# Nanobody mutations at a phosphoribosyltransferase interface

Target, a phosphoribosyltransferase from Enterobacteriaceae: MNFVSLENMISDIRGFIPELAIHDFDLIVGIPRSGMIPAYTIGLYLNIDVTDVSSFVKNVPLQRGISREKPTSLKLPQDAKKILLVDDSYTTGKSLANTIGKIPMELRNRIVYHRQRKS

Starting nanobody: EVQLVESGGGLVQAGGFLRLSCELRGSTFDDYAMAWFRQAPGKEREFVAGMLDEPFYAEFVKGRFTISRDNAKSTVYLQMSSLKPEDTAIYFCARSSPLLFAINGDGMAYWGRGTQVTVSS

Modelled complex:
Amino acid sequence: MNFVSLENMISDIRGFIPELAIHDFDLIVGIPRSGMIPAYTIGLYLNIDVTDVSSFVKNVPLQRGISREKPTSLKLPQDAKKILLVDDSYTTGKSLANTIGKIPMELRNRIVYHRQRKS
Amino acid sequence: EVQLVESGGGLVQAGGFLRLSCELRGSTFDDYAMAWFRQAPGKEREFVAGMLDEPFYAEFVKGRFTISRDNAKSTVYLQMSSLKPEDTAIYFCARSSPLLFAINGDGMAYWGRGTQVTVSS
Repeated sequence: MNFVSLENMISDIRGFIPELAIHDFDLIVGIPRSGMIPAYTIGLYLNIDVTDVSSFVKNVPLQRGISREKPTSLKLPQDAKKILLVDDSYTTGKSLANTIGKIPMELRNRIVYHRQRKS
Repeated sequence: EVQLVESGGGLVQAGGFLRLSCELRGSTFDDYAMAWFRQAPGKEREFVAGMLDEPFYAEFVKGRFTISRDNAKSTVYLQMSSLKPEDTAIYFCARSSPLLFAINGDGMAYWGRGTQVTVSS
């Protein structure tokens, strides 16, 4: 991905934020590696915690910066009620099936899949 | 303006075959997920199959159903085989909001009226 493509992706994400905001997501899960860029971008715009697929599956505690953690902060990713699963524009189309297959079946109904616009 | 029109439902014996069709009118398939859901009497609507880029199936399908799309005809299909009485339901076609897909139906912007599938034992 060149610099112009990244800028275009960020512009597309900013335009899509109002659609994402109405869903009240409490966690974003990026599909590594290229899906992490849009995942973190969305997380910054919406102020939502971000993790990756592997850390989500292992239920690795969410990491925040040095700033004070709030009592109501989500601690474990699998406690999230509504999850945005984020992919990039360059996927082969198999990322959703492969990723969902790794996730415990009882959690799959919490997931909304999102990918970036293909050019 | 945007309409989803299902067809191909009917009565069939267990072990039988049906092909459901869903025509999208008033729009194109570009960057939208198309999906099939079903609802049996007294039960909640449940996901059957969906497609944004590649097919994805509910676990109960177990290879018996195949989703496909024909972008030129703006039509999505559900090929059903090895049908069981528990497959009896109204089958709904749905189209997502752009670039979103969810098996719980969140993010589906348009829904068809449904087509009845009845599988006799």

The site combined a strand around target Y113, a hydrophobic helix face at L96 and I100, and the basic R115, R117 and K118. The nanobody's CDR3 paired with the strand, while CDR2 met the helix and basic patch. Numbering is sequential along each chain, not an antibody scheme.

All structures and outcomes were computed predictions, with nothing measured in a laboratory.

## D to E at position 53, S to N at 97, F to L at 101

Binder D53 formed salt bridges with target R115 and K118, S97 hydrogen-bonded to target E19, and F101 lay against target L96 and Y113. The candidate was predicted to bind far worse than the start. N97 kept its bond, but E53 lost the bridges and L101 no longer reached target L96. Negative charge alone apparently did not secure those bridges.

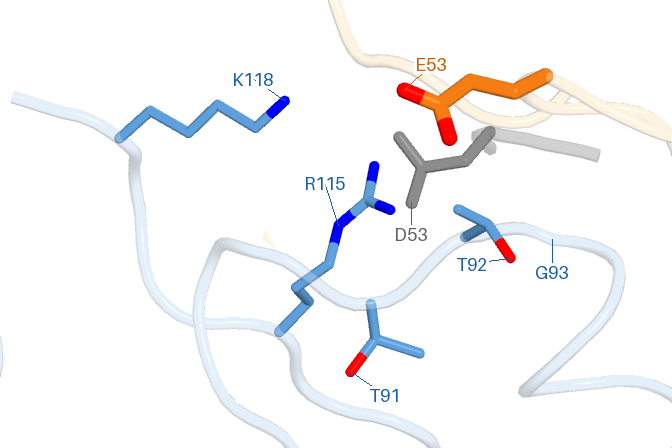
D to E at position 53 near target R115 and K118, with the old side chain gray, the new orange and target residues blue. In every panel, a dashed line is a polar contact in that particular model; a bond that most other predictions lack is treated as absent in the text.

## E to D at position 54, F to Y at 56

Binder E54 touched target G93, and F56 rested on target A97 and I100. The modelled interface improved, and both mutations were carried forward. D54 met target S95, while Y56 added target L96, suggesting a closer fit against the helix.

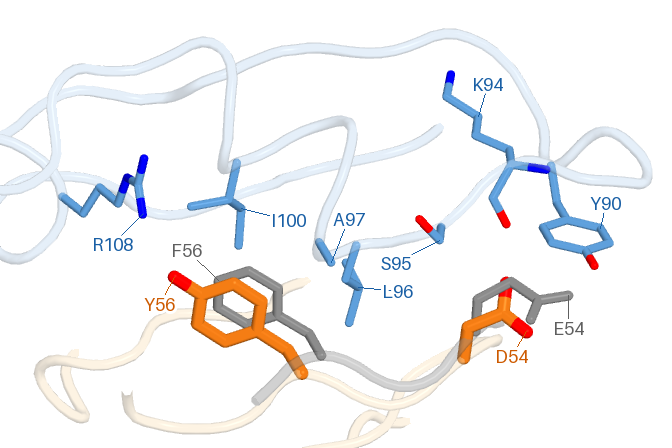
E to D at position 54 and F to Y at 56, beside target S95, L96 and I100.

## Y to F at position 56, L to G at 99, F to L at 101

Binder Y56 and F101 covered the helix face, while L99 made backbone bonds with target H114 and R115. Predicted binding was far worse than for the best design so far. No reliable pose emerged to explain why.

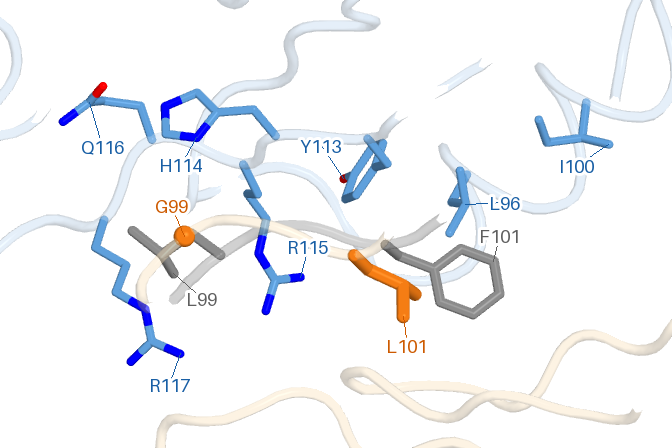
L to G at position 99 and F to L at 101, near target Y113 and R115.

## D to N at position 31, F to G at 101

Binder D31 paired with target R117, and F101 contacted target L96, I100 and Y113. The modelled interface deteriorated sharply, leaving the nanobody's placement uncertain. Losing the charge, the ring or both could have been responsible.

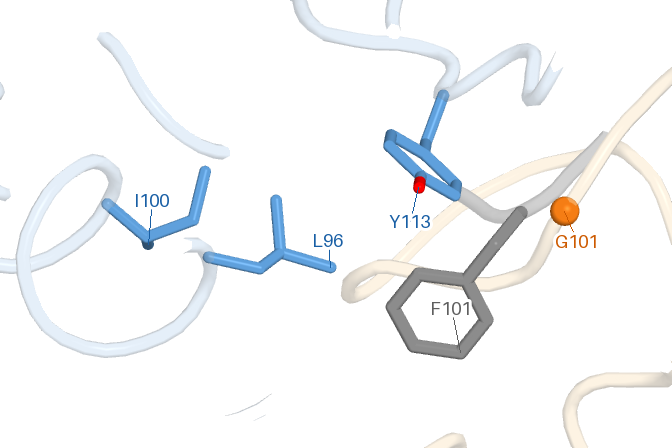
F to G at position 101, with target L96, I100 and Y113.

## L to W at position 52, D to F at 53, D to L at 54

Binder L52 touched target Y113 and R115, D53 bridged to that arginine, and D54 met target S95. This candidate was predicted to bind far worse and had no dependable pose. Bulky, uncharged residues may have suited the basic patch poorly.

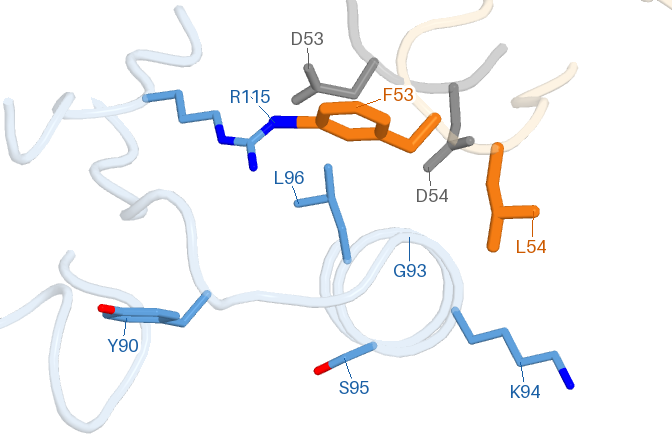
D to F at position 53 and D to L at 54, near target S95 and R115.

## L to G at position 52, D to Y at 106

Binder L52 leaned on target Y113 and R115, whereas D106 only grazed target H23 and K82. Predicted binding fell steeply. Without a trustworthy pose, the cause remained unresolved.

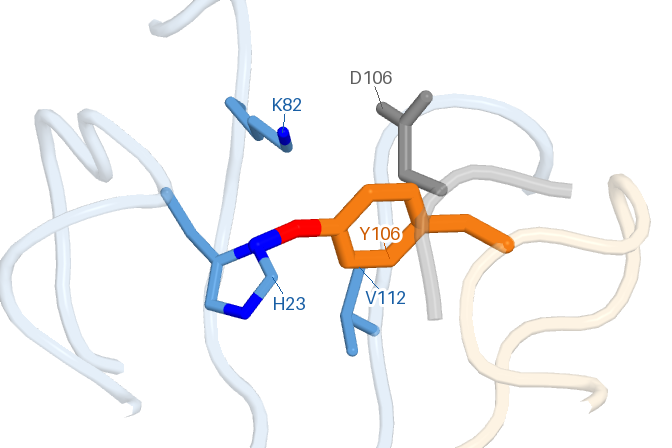
D to Y at position 106, with target H23, K82 and V112.

## L to I at position 52, S to G at 97, F to L at 101

Binder L52 and F101 both touched target Y113, and S97 bonded to target E19. Predicted binding was about unchanged, and the mutations were not kept. I52 contacted target L96 and Y113, G97 bonded to target E19 through its backbone, and L101 retained only its backbone pairing. A new salt bridge from binder D54 to target R115 may have offset the lost packing.

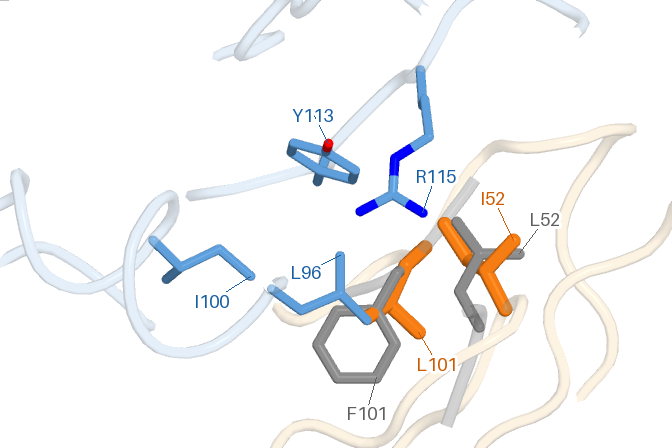
L to I at position 52 and F to L at 101, beside target L96 and Y113.

## L to D at position 52, D to Q at 53, I to H at 103

Binder L52 and D53 engaged target R115, while I103 rested on target R108 and N109. The candidate was predicted to bind far worse. It could not be placed with confidence, so contacts offered no explanation.

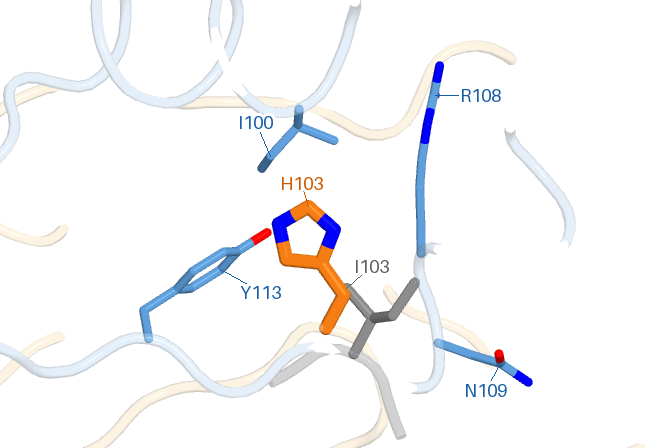
I to H at position 103, near target R108 and N109.

## A to S at position 102, D to E at 106, M to Y at 108

Binder A102 touched target V112, D106 skimmed target H23 and K82, and M108 had no consistent target contact. The modelled interface improved, making this the best design so far. E106 gained a hydrogen bond to target H23, a salt bridge with K82 and packing against V112. Contacts at binder positions 102 and 108 were unchanged, so glutamate's longer reach was a plausible cause, though never tested alone.

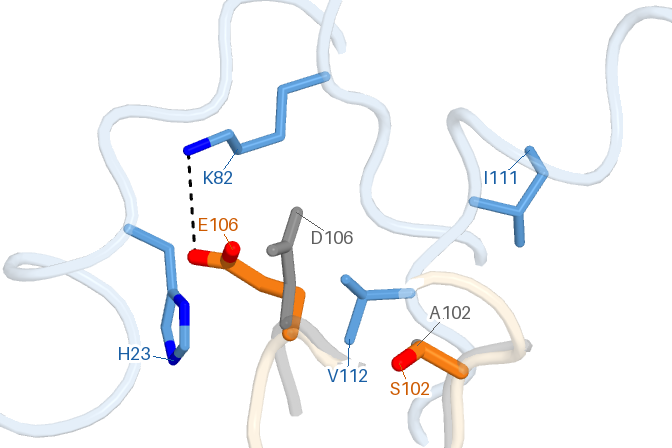
A to S at position 102 and D to E at 106, with target H23, K82 and V112.

## D to V at position 54, L to H at 100

Binder D54 now hydrogen-bonded to the target backbone at S95, L96 and A97, and L100 lay on target V112 and H114. Predicted binding was far worse. V54 lost those bonds, while H100 kept its packing and bonded to target H114. Branched valine may have fitted the helix start poorly, or burying polar histidine may have been costly.

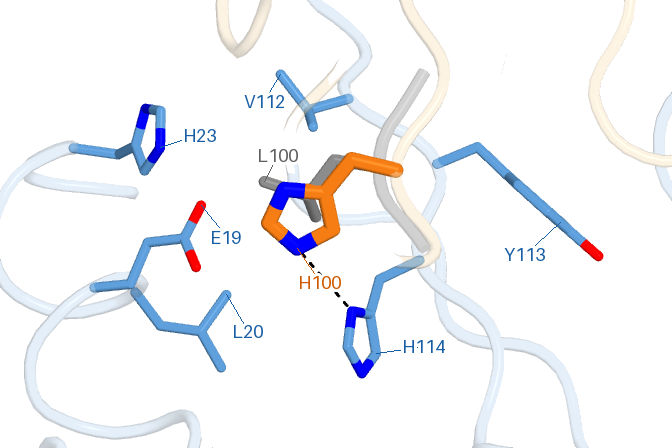
L to H at position 100, beside target V112 and H114.

## D to F at position 53, Y to E at 56

Binder D53 bridged to target R115 and K118, while Y56 covered target L96 and I100 and bonded to R108. The modelled interface deteriorated greatly. F53 still touched target R115 but could form no salt bridge, and E56 retained only target L96. Lost charge pairing and lost packing may both have mattered.

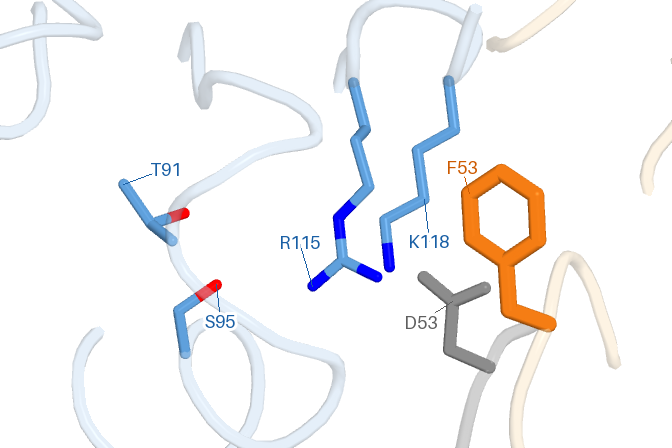
D to F at position 53, near target R115 and K118.

## E to Q at position 59, N to L at 104

Binder E59 touched target M105, and N104 bonded to the backbone of target N109. This pair was predicted to bind far worse. Both replacements kept their neighbours, but leucine's side chain could not hydrogen-bond. That loss, alongside fewer helix bonds from binder D54, possibly contributed.

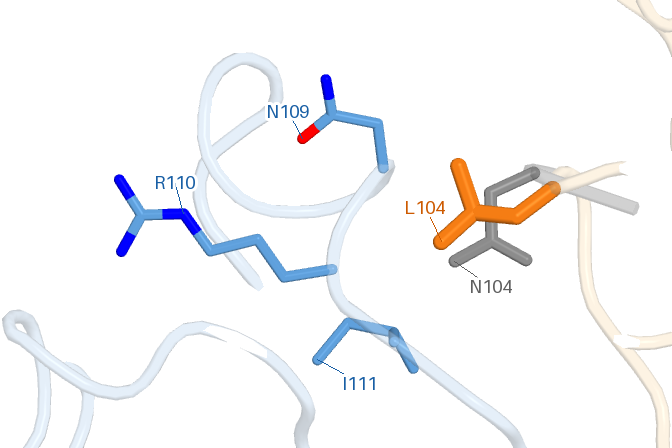
N to L at position 104, with target N109, R110 and I111.

## L to I at position 52, D to N at 53, L to Q at 99

Binder L52 contacted target L96 and Y113, D53 paired with the basic patch, and L99 touched target F16, R115 and R117. Predicted binding dropped sharply. I52 shifted to target R115 and Q99 kept its backbone bonds, but N53 made no lasting contact. Since I52 had appeared in a neutral candidate, the missing charge was a likelier cause, though Q99 could have contributed.

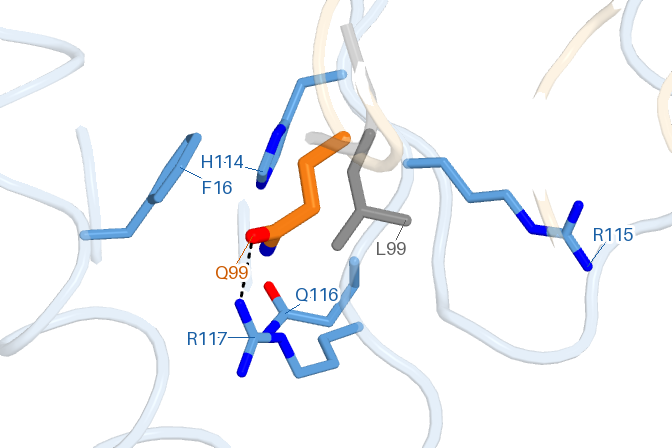
L to Q at position 99, near target F16, R115 and R117.

## Y to V at position 56, L to N at 99

Binder Y56 bonded to target R108, and L99 packed against target F16, R115 and R117. The modelled interface deteriorated. V56 still met the helix but lacked the hydrogen bond, and N99 kept only backbone bonds. Side-chain interactions at either position may have been missed.

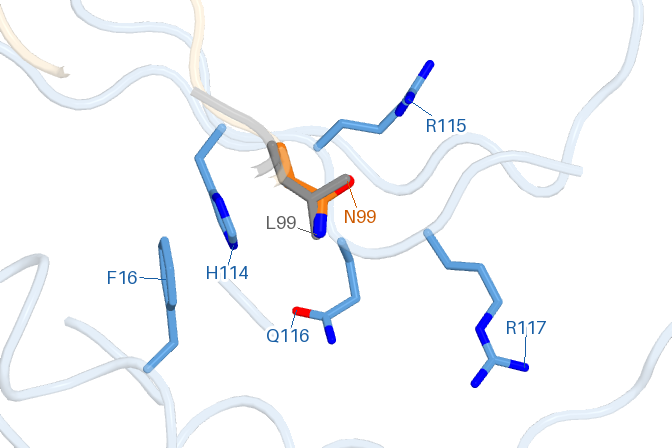
L to N at position 99, beside target F16, H114 and R117.

## D to G at position 54, I to M at 103

Binder D54 bonded to the helix backbone, and I103 touched target R108 and N109. Predicted binding held roughly steady, and neither mutation was kept. G54 merely brushed target L96, while M103 retained target R108. The aspartate's bonds therefore seemed dispensable in this combination.

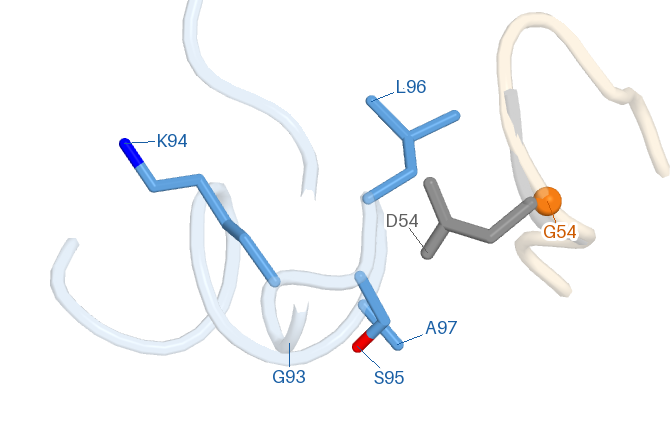
D to G at position 54, with target S95, L96 and A97.

## F to P at position 101, N to G at 104

Binder F101 paired backbone to backbone with target Y113, and N104 bonded to target N109. The candidate was predicted to bind far worse, with no settled pose. Proline lacks a backbone amide hydrogen and may have disrupted strand pairing.

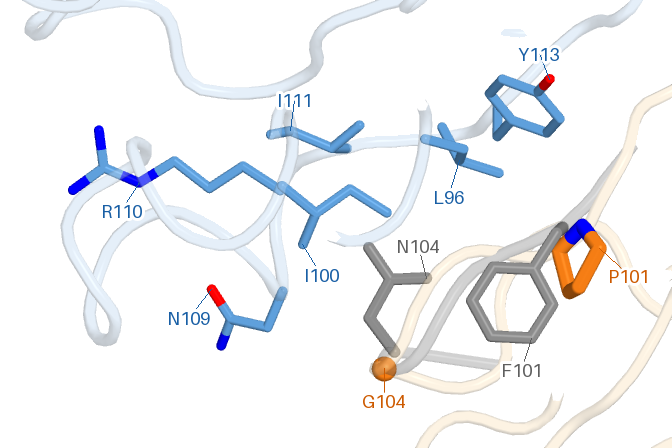
F to P at position 101 and N to G at 104, near target N109 and Y113.

## Y to F at position 56, S to N at 97, I to F at 103

Binder Y56 bonded to target R108, S97 bonded to target E19, and I103 touched target R108 and N109. The modelled interface deteriorated. N97 preserved its bond, F56 kept helix packing without the hydroxyl's bond, and F103 moved to target I100. Reduced contact around target R108 was a possible reason.

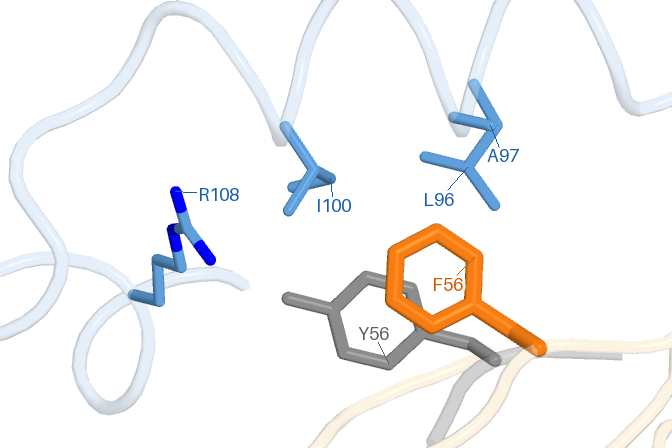
Y to F at position 56, beside target L96, I100 and R108.

## The final design

The best design overall carried E to D at position 54, F to Y at 56, A to S at 102, D to E at 106 and M to Y at 108. It was predicted to bind far better than the start, with a confidently modelled interface.

Final nanobody: EVQLVESGGGLVQAGGFLRLSCELRGSTFDDYAMAWFRQAPGKEREFVAGMLDDPYYAEFVKGRFTISRDNAKSTVYLQMSSLKPEDTAIYFCARSSPLLFSINGEGYAYWGRGTQVTVSS

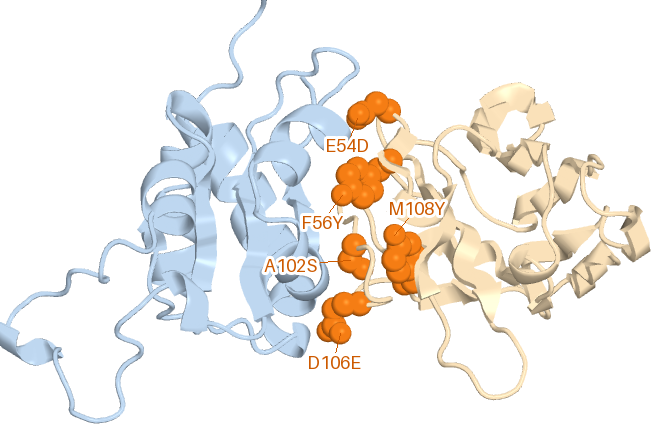
The final complex, with the target pale blue, the binder pale orange and mutated side chains as orange spheres.

## What the target wants from a binder

In CDR3, the predictions favored backbone pairing with target Y113 to R115, supported by hydrophobic side chains at binder positions 99 to 101. Leucine at 101 was tolerated in one combination. Polar contacts flanked this core: binder S97 with target E19, N104 with target N109, and the long, acidic E106 with target H23 and K82.

In CDR2, they favored an aliphatic residue at 52, aspartate at 53 facing target R115 and K118, a small residue such as aspartate or glycine at 54, and tyrosine at 56 to cover the helix and reach target R108.

The predictions argued against replacing binder D53, Y56, L99 or N104, placing valine or leucine at 54, or putting glycine or proline at 101. Every candidate combined mutations, so these preferences for individual positions remained inferences.